# Side-chain swaps in a minibinder against a phage tail terminator protein

The binder covered a surface formed by a helix, a neighboring strand and nearby loops of a phage tail terminator family protein from Eubacteriales. All structures and binding effects here were computed, not measured, and may be mistaken.

Target: MTTSAQILEQLNRLLADAHGECFFYIGRCPAQFQRPCFLIEFISEEQQPATRVSVKKTSQFAVTYYGTLDDYAASDTEELLAVQDQMQSLFASGYLRLQDRALPVQLGKGERGEDWVKLDLTFDYFDDRPLPKDGGGPAEKMQEIHTNLSY

Starting binder, 94 residues: SSFKNELKRLLKNTFGKSEEGRRTVNKVQSLIDKADISDSKYKEIVRLLKEGEYFPSMNELRAAIQKSLGEKYKEEIIEVFKEANKMTMKQLLQ

Folding the sequences together gives this model.
């Protein structure tokens, strides 16, 4: 079973490996955050039944880079564009590799402000259906069937 | 020095509950020892870590170390905090 926490951890790991000089925040930046940094956000997740034993998940995340400030509270345009290109290149394969599978990723259009660039990420994938917690009816206790073959 | 001991106590109390936190604190202490900084630099680090309304995060620790040690130790600071960036995220998600 793939969780949004696992996706966040891998996004952080991928970015930290590539940008070890930056600070990292998850969820929100504090009022006096350190620069340059990445902010990694979970936005939403939708789940729909797919089969008897699987669900389709659509999970949305955002990665924002906040650049070093100049005297006008803006970042160097070349710095922002370089990081935008680097963030996009991290997903050039079209997927995010987790420990035991690869998730296809769709990149949103990039957004830019005076001191930031942002990349939206959408993950659309199938996952195992959880078993009922209360033990359910006998039919709902049938063995889990793995339909996900990512070799 | 009194500020060296105060910093050691502050780091243990703030980050010492987890194995990953203890490992990072040990690496930070080793780096500061190698840098052989003055007592006034220890005082500056302690002051920076105590300015907030709550206990400092790993990001605040890294910022204080960077400000006090300067560019000479930039790469060593990055290496010391490389795993702490991943550990902080892991702790928040548990």
């Amino acid at each position: 079973m793939t969780t949004s926490a696992q996706i966040l951890e891998q996004l952080n790991r991928l970015l930290a490996d590539a940008h070890g000089e930056c600070f990292f925040y998850i969820g929100r930046c504090p009022a006096q955050f350190q620069r340059p940094c990445f902010l990694i956000e979970f936005i939403s997740e939708e789940q729909q039944p797919a089969t008897r034993v699987s669900v389709k998940k659509t999970s949305q995340f955002a990665v924002t880079y906040y650049g070093t400030l100049d005297d006008y509270a803006a970042s160097d345009t070349e710095e922002l564009l370089a990081v935008q290109d680097q963030m996009q290149s991290l997903f050039a394969s079209g997927y995010l590799r987790l420990q035991d599978r690869a998730l296809p990723v769709q990149l949103g259009k990039g957004e830019r402000g005076e001191d930031w660039v942002k990349l939206d990420l959408t993950f659309d994938y199938f996952d195992d259906r959880p078993l009922p917690k209360d033990g359910g009816g006998p039919a709902e206790k049938m063995q889990e069937i793995h339909t996900n073959l990512s070799y | 020095s009194s500020f060296k001991n105060e910093l050691k106590r502050l780091l243990k109390n703030t980050f010492g509950k987890s194995e990953e936190g203890r490992r990072t604190v040990n690496k930070v202490q080793s780096l500061i020892d190698k840098a052989d900084i003055s007592d006034s630099k220890y005082k500056e680090i302690v002051r920076l870590l105590k300015e907030g309304e709550y206990f400092p995060s790993m990001n605040e620790l890294r910022a204080a170390i960077q400000k006090s040690l300067g560019e000479k130790y930039k790469e060593e600071i990055i290496e010391v905090f490389k795993e702490a960036n991943k550990m902080t995220m892991k702790q928040l998600l548990q």

At the outset, binder helix 4 lay against the target's aromatic strand residues F23 and Y25, while helix 5 followed the target helix from A5 to D17. Each candidate was made from, and compared with, the template, meaning the best design so far. Swapped residues always belong to the binder, and the partners they touch belong to the target.

1. I78->R/M89->Y altered helix 5, where I78 had rested on target G20 and E21, and M89 on L8, E9, N12 and I26. Introduced into the binder, the pair gave a predicted affinity that was severely compromised. No reliable placement on the target emerged. A rigid ring may have fitted poorly where flexible methionine had been, though the new charge at 78 could also have been responsible.

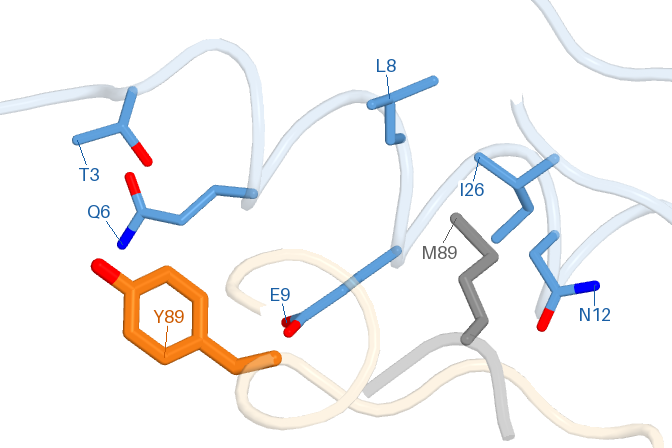
M89->Y overlaid on the earlier pose near target L8, E9, N12 and I26, with the old side chain gray, the new one orange and target residues blue. Here and below, any dashes link polar atoms that lie close in one sampled model; only those that persist from model to model count as bonds in the text.

2. Q66->E/K86->Y replaced a helix 4 glutamine that grazed target F23 and a helix 5 lysine that touched R13 and formed a salt bridge with D17. The pair likely favored complex formation, and this candidate became the template. E66 still only grazed F23, whereas Y86 lay across R13, A16 and D17 and hydrogen-bonded to D17. That broader contact may have helped, but neither swap was tested alone.

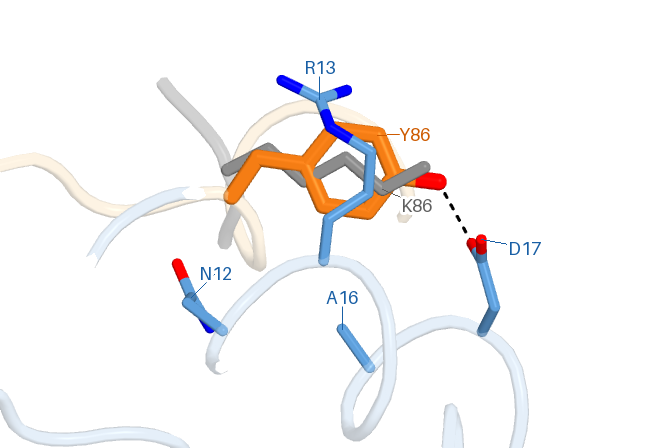
K86->Y beside target N12, R13, A16 and D17.

3. A63->V/N85->S changed a helix 4 alanine set against target F23 and Q34, and a helix 5 asparagine that touched F24 and had a backbone hydrogen bond with N12. The short version: likely much worse binding. The binder could not be placed with confidence. Branched valine may have crowded a tight spot, or serine may have been too short to stand in for asparagine.

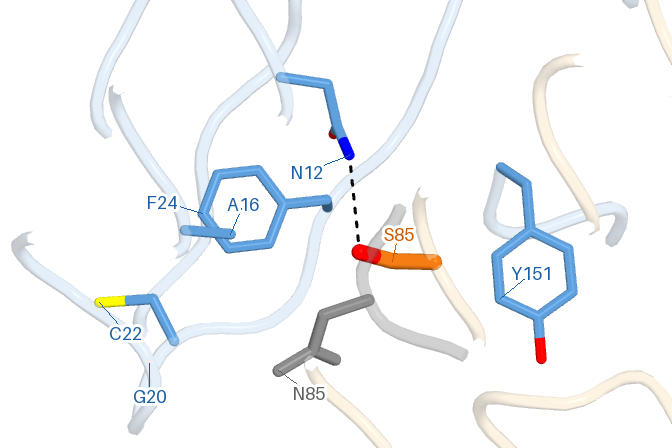
N85->S near target N12, A16 and F24.

4. L61->I changed a helix 4 residue with no consistent target contact. On its own, it greatly improved the predicted affinity and was carried into the template. I61 had no consistent contact either, but the pose moved: binder M89 gained contact with target E9 and N12, N85 exchanged its backbone hydrogen bond with N12 for a side-chain one, and R62 lost E21. Moving the side chain's branch point may have adjusted how the binder's helices sat together.

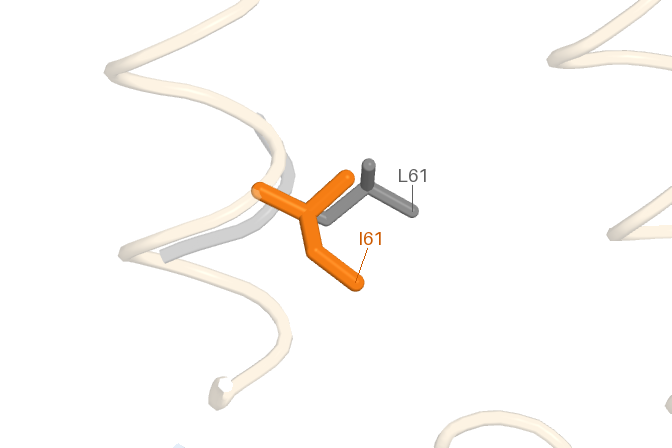
L61->I, with the old binder overlaid on the new pose and no target residue close enough to draw.

5. N13->M/F15->M altered helix 1, where N13 had brushed N148 and F15 had rested on L149, both near the target's C-terminus. The pair likely disfavored complex formation strongly. Neither methionine kept a stable contact, and the pose shifted. Losing the phenylalanine ring may have cost hydrophobic packing, against the target or within the binder.

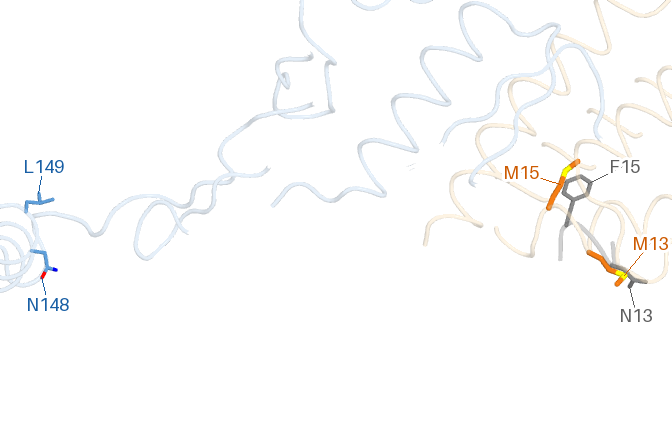
N13->M/F15->M near target N148 and L149.

6. N59->Q/N85->R lengthened two side chains. N59 in helix 4 had touched target F23, Y25 and Y151 and hydrogen-bonded to the F24 backbone, while N85 had hydrogen-bonded to N12 and Y151. The result was likely worse binding. Q59 kept the F24 bond, but R85 left its former partners to touch A16 and F24 and bond with the backbone of G20 and C22. The pose moved, perhaps because the longer side chains needed more room.

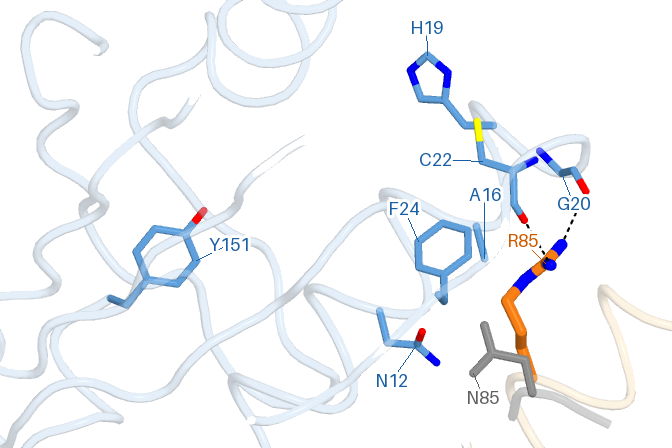
N85->R among target N12, A16, G20, C22, F24 and Y151.

7. R22->K/S57->G changed a helix 2 arginine with no regular partner and a helix 4 serine that touched target Y151 and hydrogen-bonded to its backbone. Together they improved the predicted affinity, and both entered the template. Neither new residue held a contact, but in the shifted pose binder R62 reached target E21, N85 reached A16 and L93 reached M1. Letting go of the target's tail may have helped the binder settle on the main site.

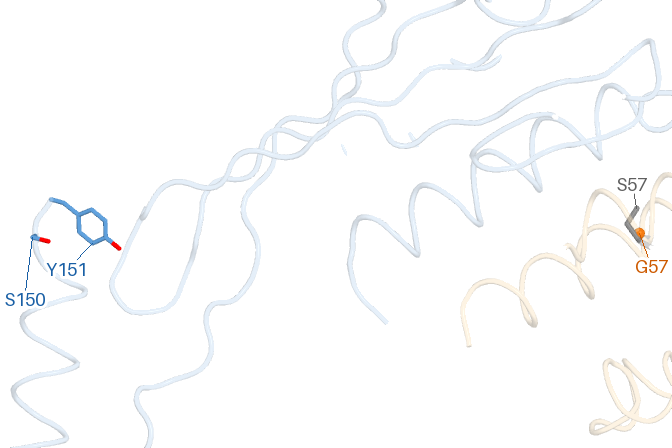
S57->G beside target S150 and Y151.

8. K82->H/Y86->D replaced helix 5 residues that had rested on target A16 and D17 (K82), and touched R13 while hydrogen-bonding to D17 (Y86). The pair likely left complex formation unaffected, so the template stayed. H82 kept both partners and hydrogen-bonded to D17. D86 formed a salt bridge with R13 but also approached negatively charged E9, so gains and costs may have cancelled.

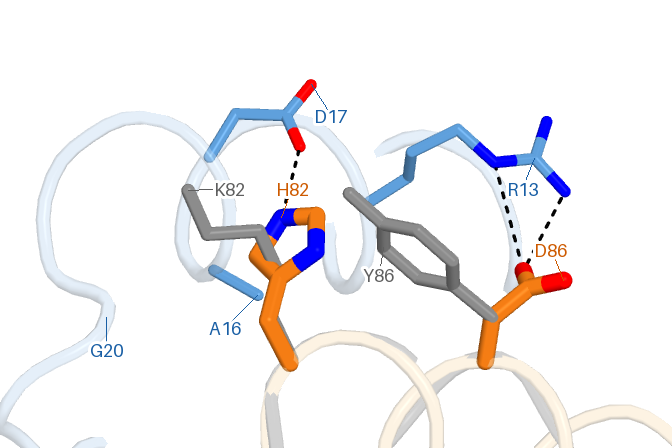
K82->H/Y86->D near target R13, A16 and D17.

9. N85->Y/M89->E altered helix 5 again. N85 had hydrogen-bonded to target N12 and touched A16, and M89 had nestled among L8, E9, N12 and I26. In short, binding was likely far worse. Neither replacement maintained a contact, and binder L93 lost target M1. Glutamate would be expected to suit a partly hydrophobic patch beside E9 poorly, and tyrosine may have been too bulky at 85.

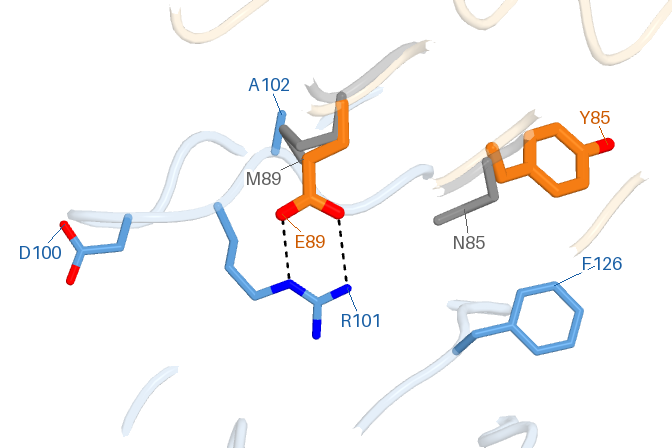
N85->Y/M89->E near target D100, R101, A102 and F126, with the old binder overlaid on the new pose.

10. E53->G/F55->K removed a loop glutamate that formed a salt bridge with target R28 and a helix 4 phenylalanine that lay on F24 and I26. Introduced into the binder, these swaps compromised the predicted affinity. Both positions lost their partners, as did binder P56 (target Y25) and E60 (target Q34). Lysine was plausibly a poor substitute on a hydrophobic surface, though glycine may also have loosened the loop.

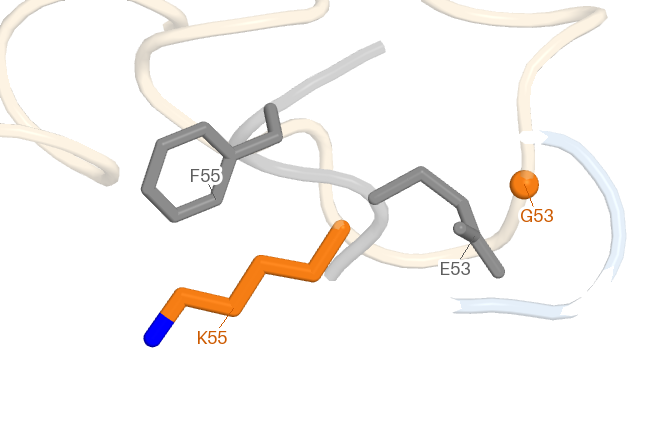
E53->G/F55->K, with the old binder overlaid on the new pose and no target residue close enough to draw.

11. F55->K/L93->R put charges in place of F55, which covered target F24 and I26, and helix 5's L93, which touched M1, A5 and E9. The pair likely disfavored complex formation. K55 retained only I26, and R93 gave up M1 and A5 while forming a salt bridge with E9. The ion pair apparently could not repay the lost hydrophobic contact. Both candidates with K55 fell behind, although each carried a second swap.

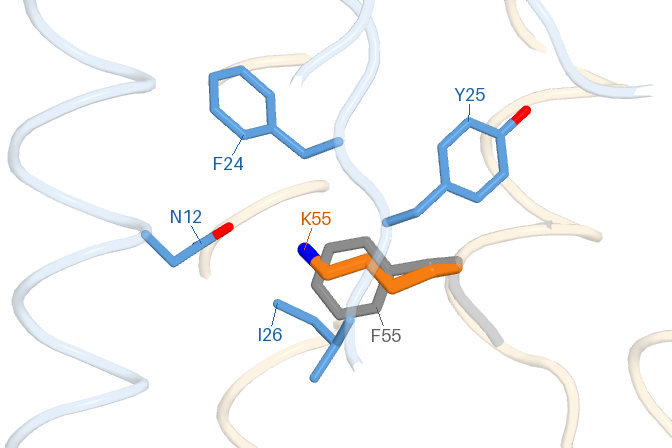
F55->K beside target F24, Y25 and I26.

12. K22->R/Y86->K restored two starting residues. K22 had no regular partner, while Y86 had touched target R13 and hydrogen-bonded to D17. The short version: likely no change in binding, and the template was kept. R22 found no partner, and K86 only brushed R13. Tyrosine thus seemed dispensable in this setting, and the gain in candidate 7 may have owed more to G57 than to K22.

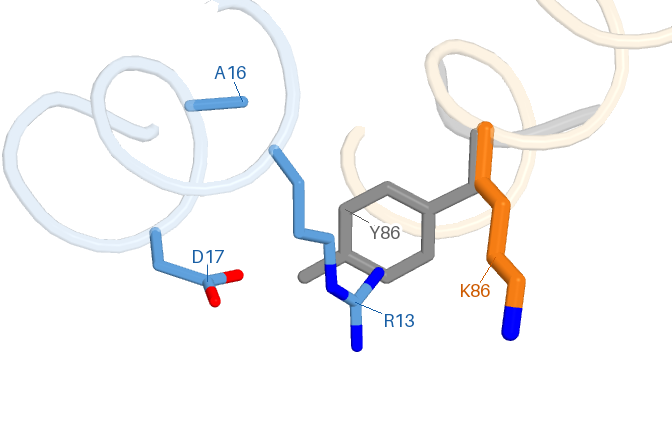
Y86->K near target R13, A16 and D17.

13. E44->L/R62->K changed a helix 3 glutamate with no lasting target contact and a helix 4 arginine that touched target E21 and F23 and hydrogen-bonded to the G20 backbone. The predicted affinity was conserved, and the swaps were not adopted. L44 gained no partner. K62 kept F23 and bonded to the backbone of G20 and C22, suggesting that either long, positive side chain could serve this loop's carbonyl groups.

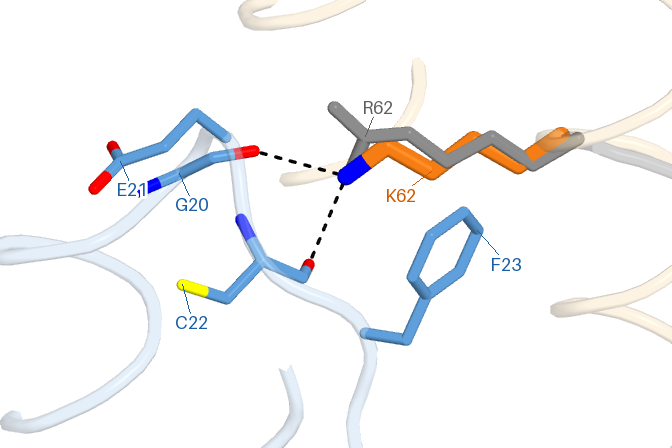
R62->K against target G20, E21, C22 and F23.

14. P56->L/N59->H altered helix 4, where P56 had rested on target Y25, and N59 had touched F23 and Y25 while hydrogen-bonding to the F24 backbone. Complex formation was likely strongly disfavored. L56 added contact with P30 and H59 kept the F24 bond, but binder R62 and A63 lost target F23, and E60 lost its packing against Q34. The larger side chains may have propped the helix away from the strand.

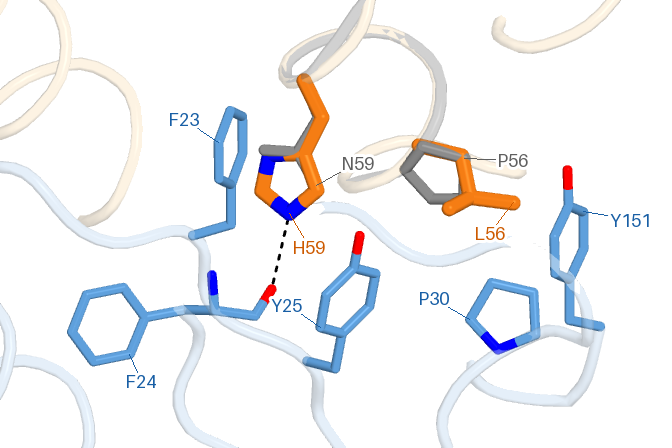
P56->L/N59->H near target F23, F24, Y25 and P30, with the old binder overlaid on the new pose.

15. N59->H/L93->F placed rings at N59, on target F23, F24 and Y25, and at L93, on M1, A5 and E9. Here the outcome was likely much worse binding. H59 kept its backbone bond, and F93 touched A5 and L8. Once more binder A63 lost target F23 and E60 lost its packing against Q34. The recurrence pointed to histidine crowding the interface, without ruling out a cost from F93.

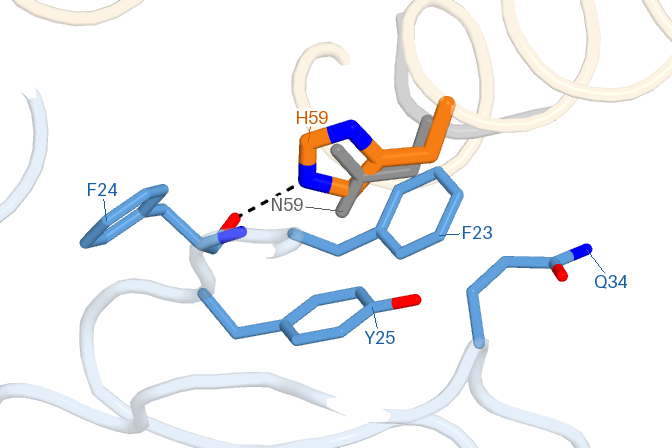
N59->H beside target F23, F24, Y25 and Q34.

16. E60->A/Y86->R replaced a helix 4 glutamate that touched and hydrogen-bonded to target Q34, and the tyrosine that met R13 and D17. Predicted affinity was conserved, leaving the template in place. A60 lost Q34, while R86 formed a salt bridge with D17 but lay against positively charged R13. The opposing charges on this part of the target may explain why neither acid nor base at 86 brought a clear gain.

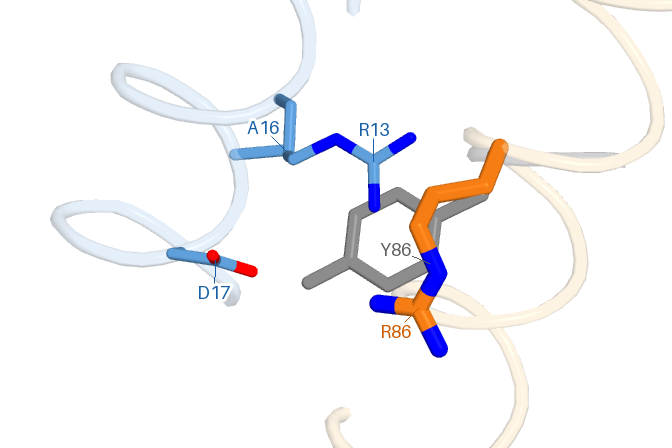
Y86->R beside target R13, A16 and D17.

17. E53->R reversed the charge of the loop residue that formed a salt bridge with target R28. This swap likely left complex formation unaffected and was not retained. R53 sat near R28, like charge beside like, at no evident cost. The original bridge therefore probably contributed little, which made F55->K the stronger suspect in candidate 10.

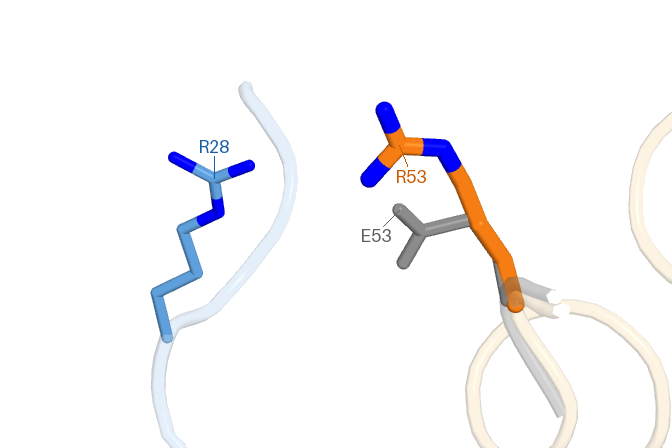
E53->R near target R28.

The best design overall was candidate 7, carrying R22->K/S57->G/L61->I/Q66->E/K86->Y. It was predicted to bind far better than the starting binder, with a confidently modelled interface.

Final binder: SSFKNELKRLLKNTFGKSEEGKRTVNKVQSLIDKADISDSKYKEIVRLLKEGEYFPGMNEIRAAIEKSLGEKYKEEIIEVFKEANYMTMKQLLQ

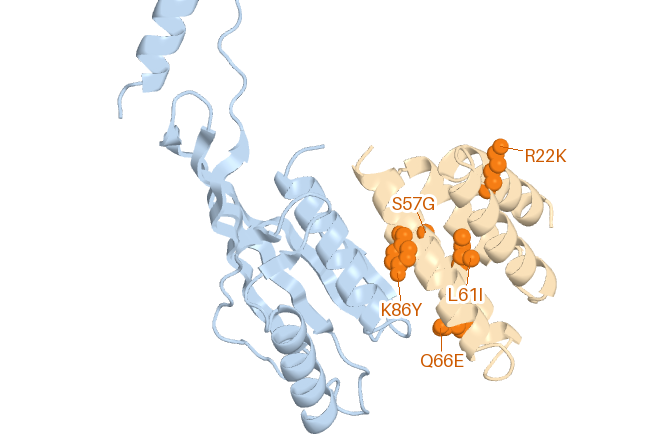
The whole final complex, with the target pale blue, the binder pale orange and side chains that differ from the start as orange spheres.

Against the target's strand, the predictions favored a hydrophobic F55 on F24 and I26, a compact N59 bonded to the F24 backbone, and small neighbors in P56 and A63. Arginine or lysine at binder position 62 suited the backbone of the target's G20 loop. Along the target helix, they favored the small, polar N85 at N12, flexible M89 among L8, E9, N12 and I26, and aliphatic L93 near A5. These preferences came from paired swaps, so individual contributions remained uncertain.

Binder positions 53 and 86 tolerated either charge, whereas isoleucine at 61 gave a large predicted gain without steadily touching the target. The predictions argued against charges at 55, 89 and 93 and larger side chains at 59, 63 and 85, even where a swap offered new hydrogen bonds or a salt bridge.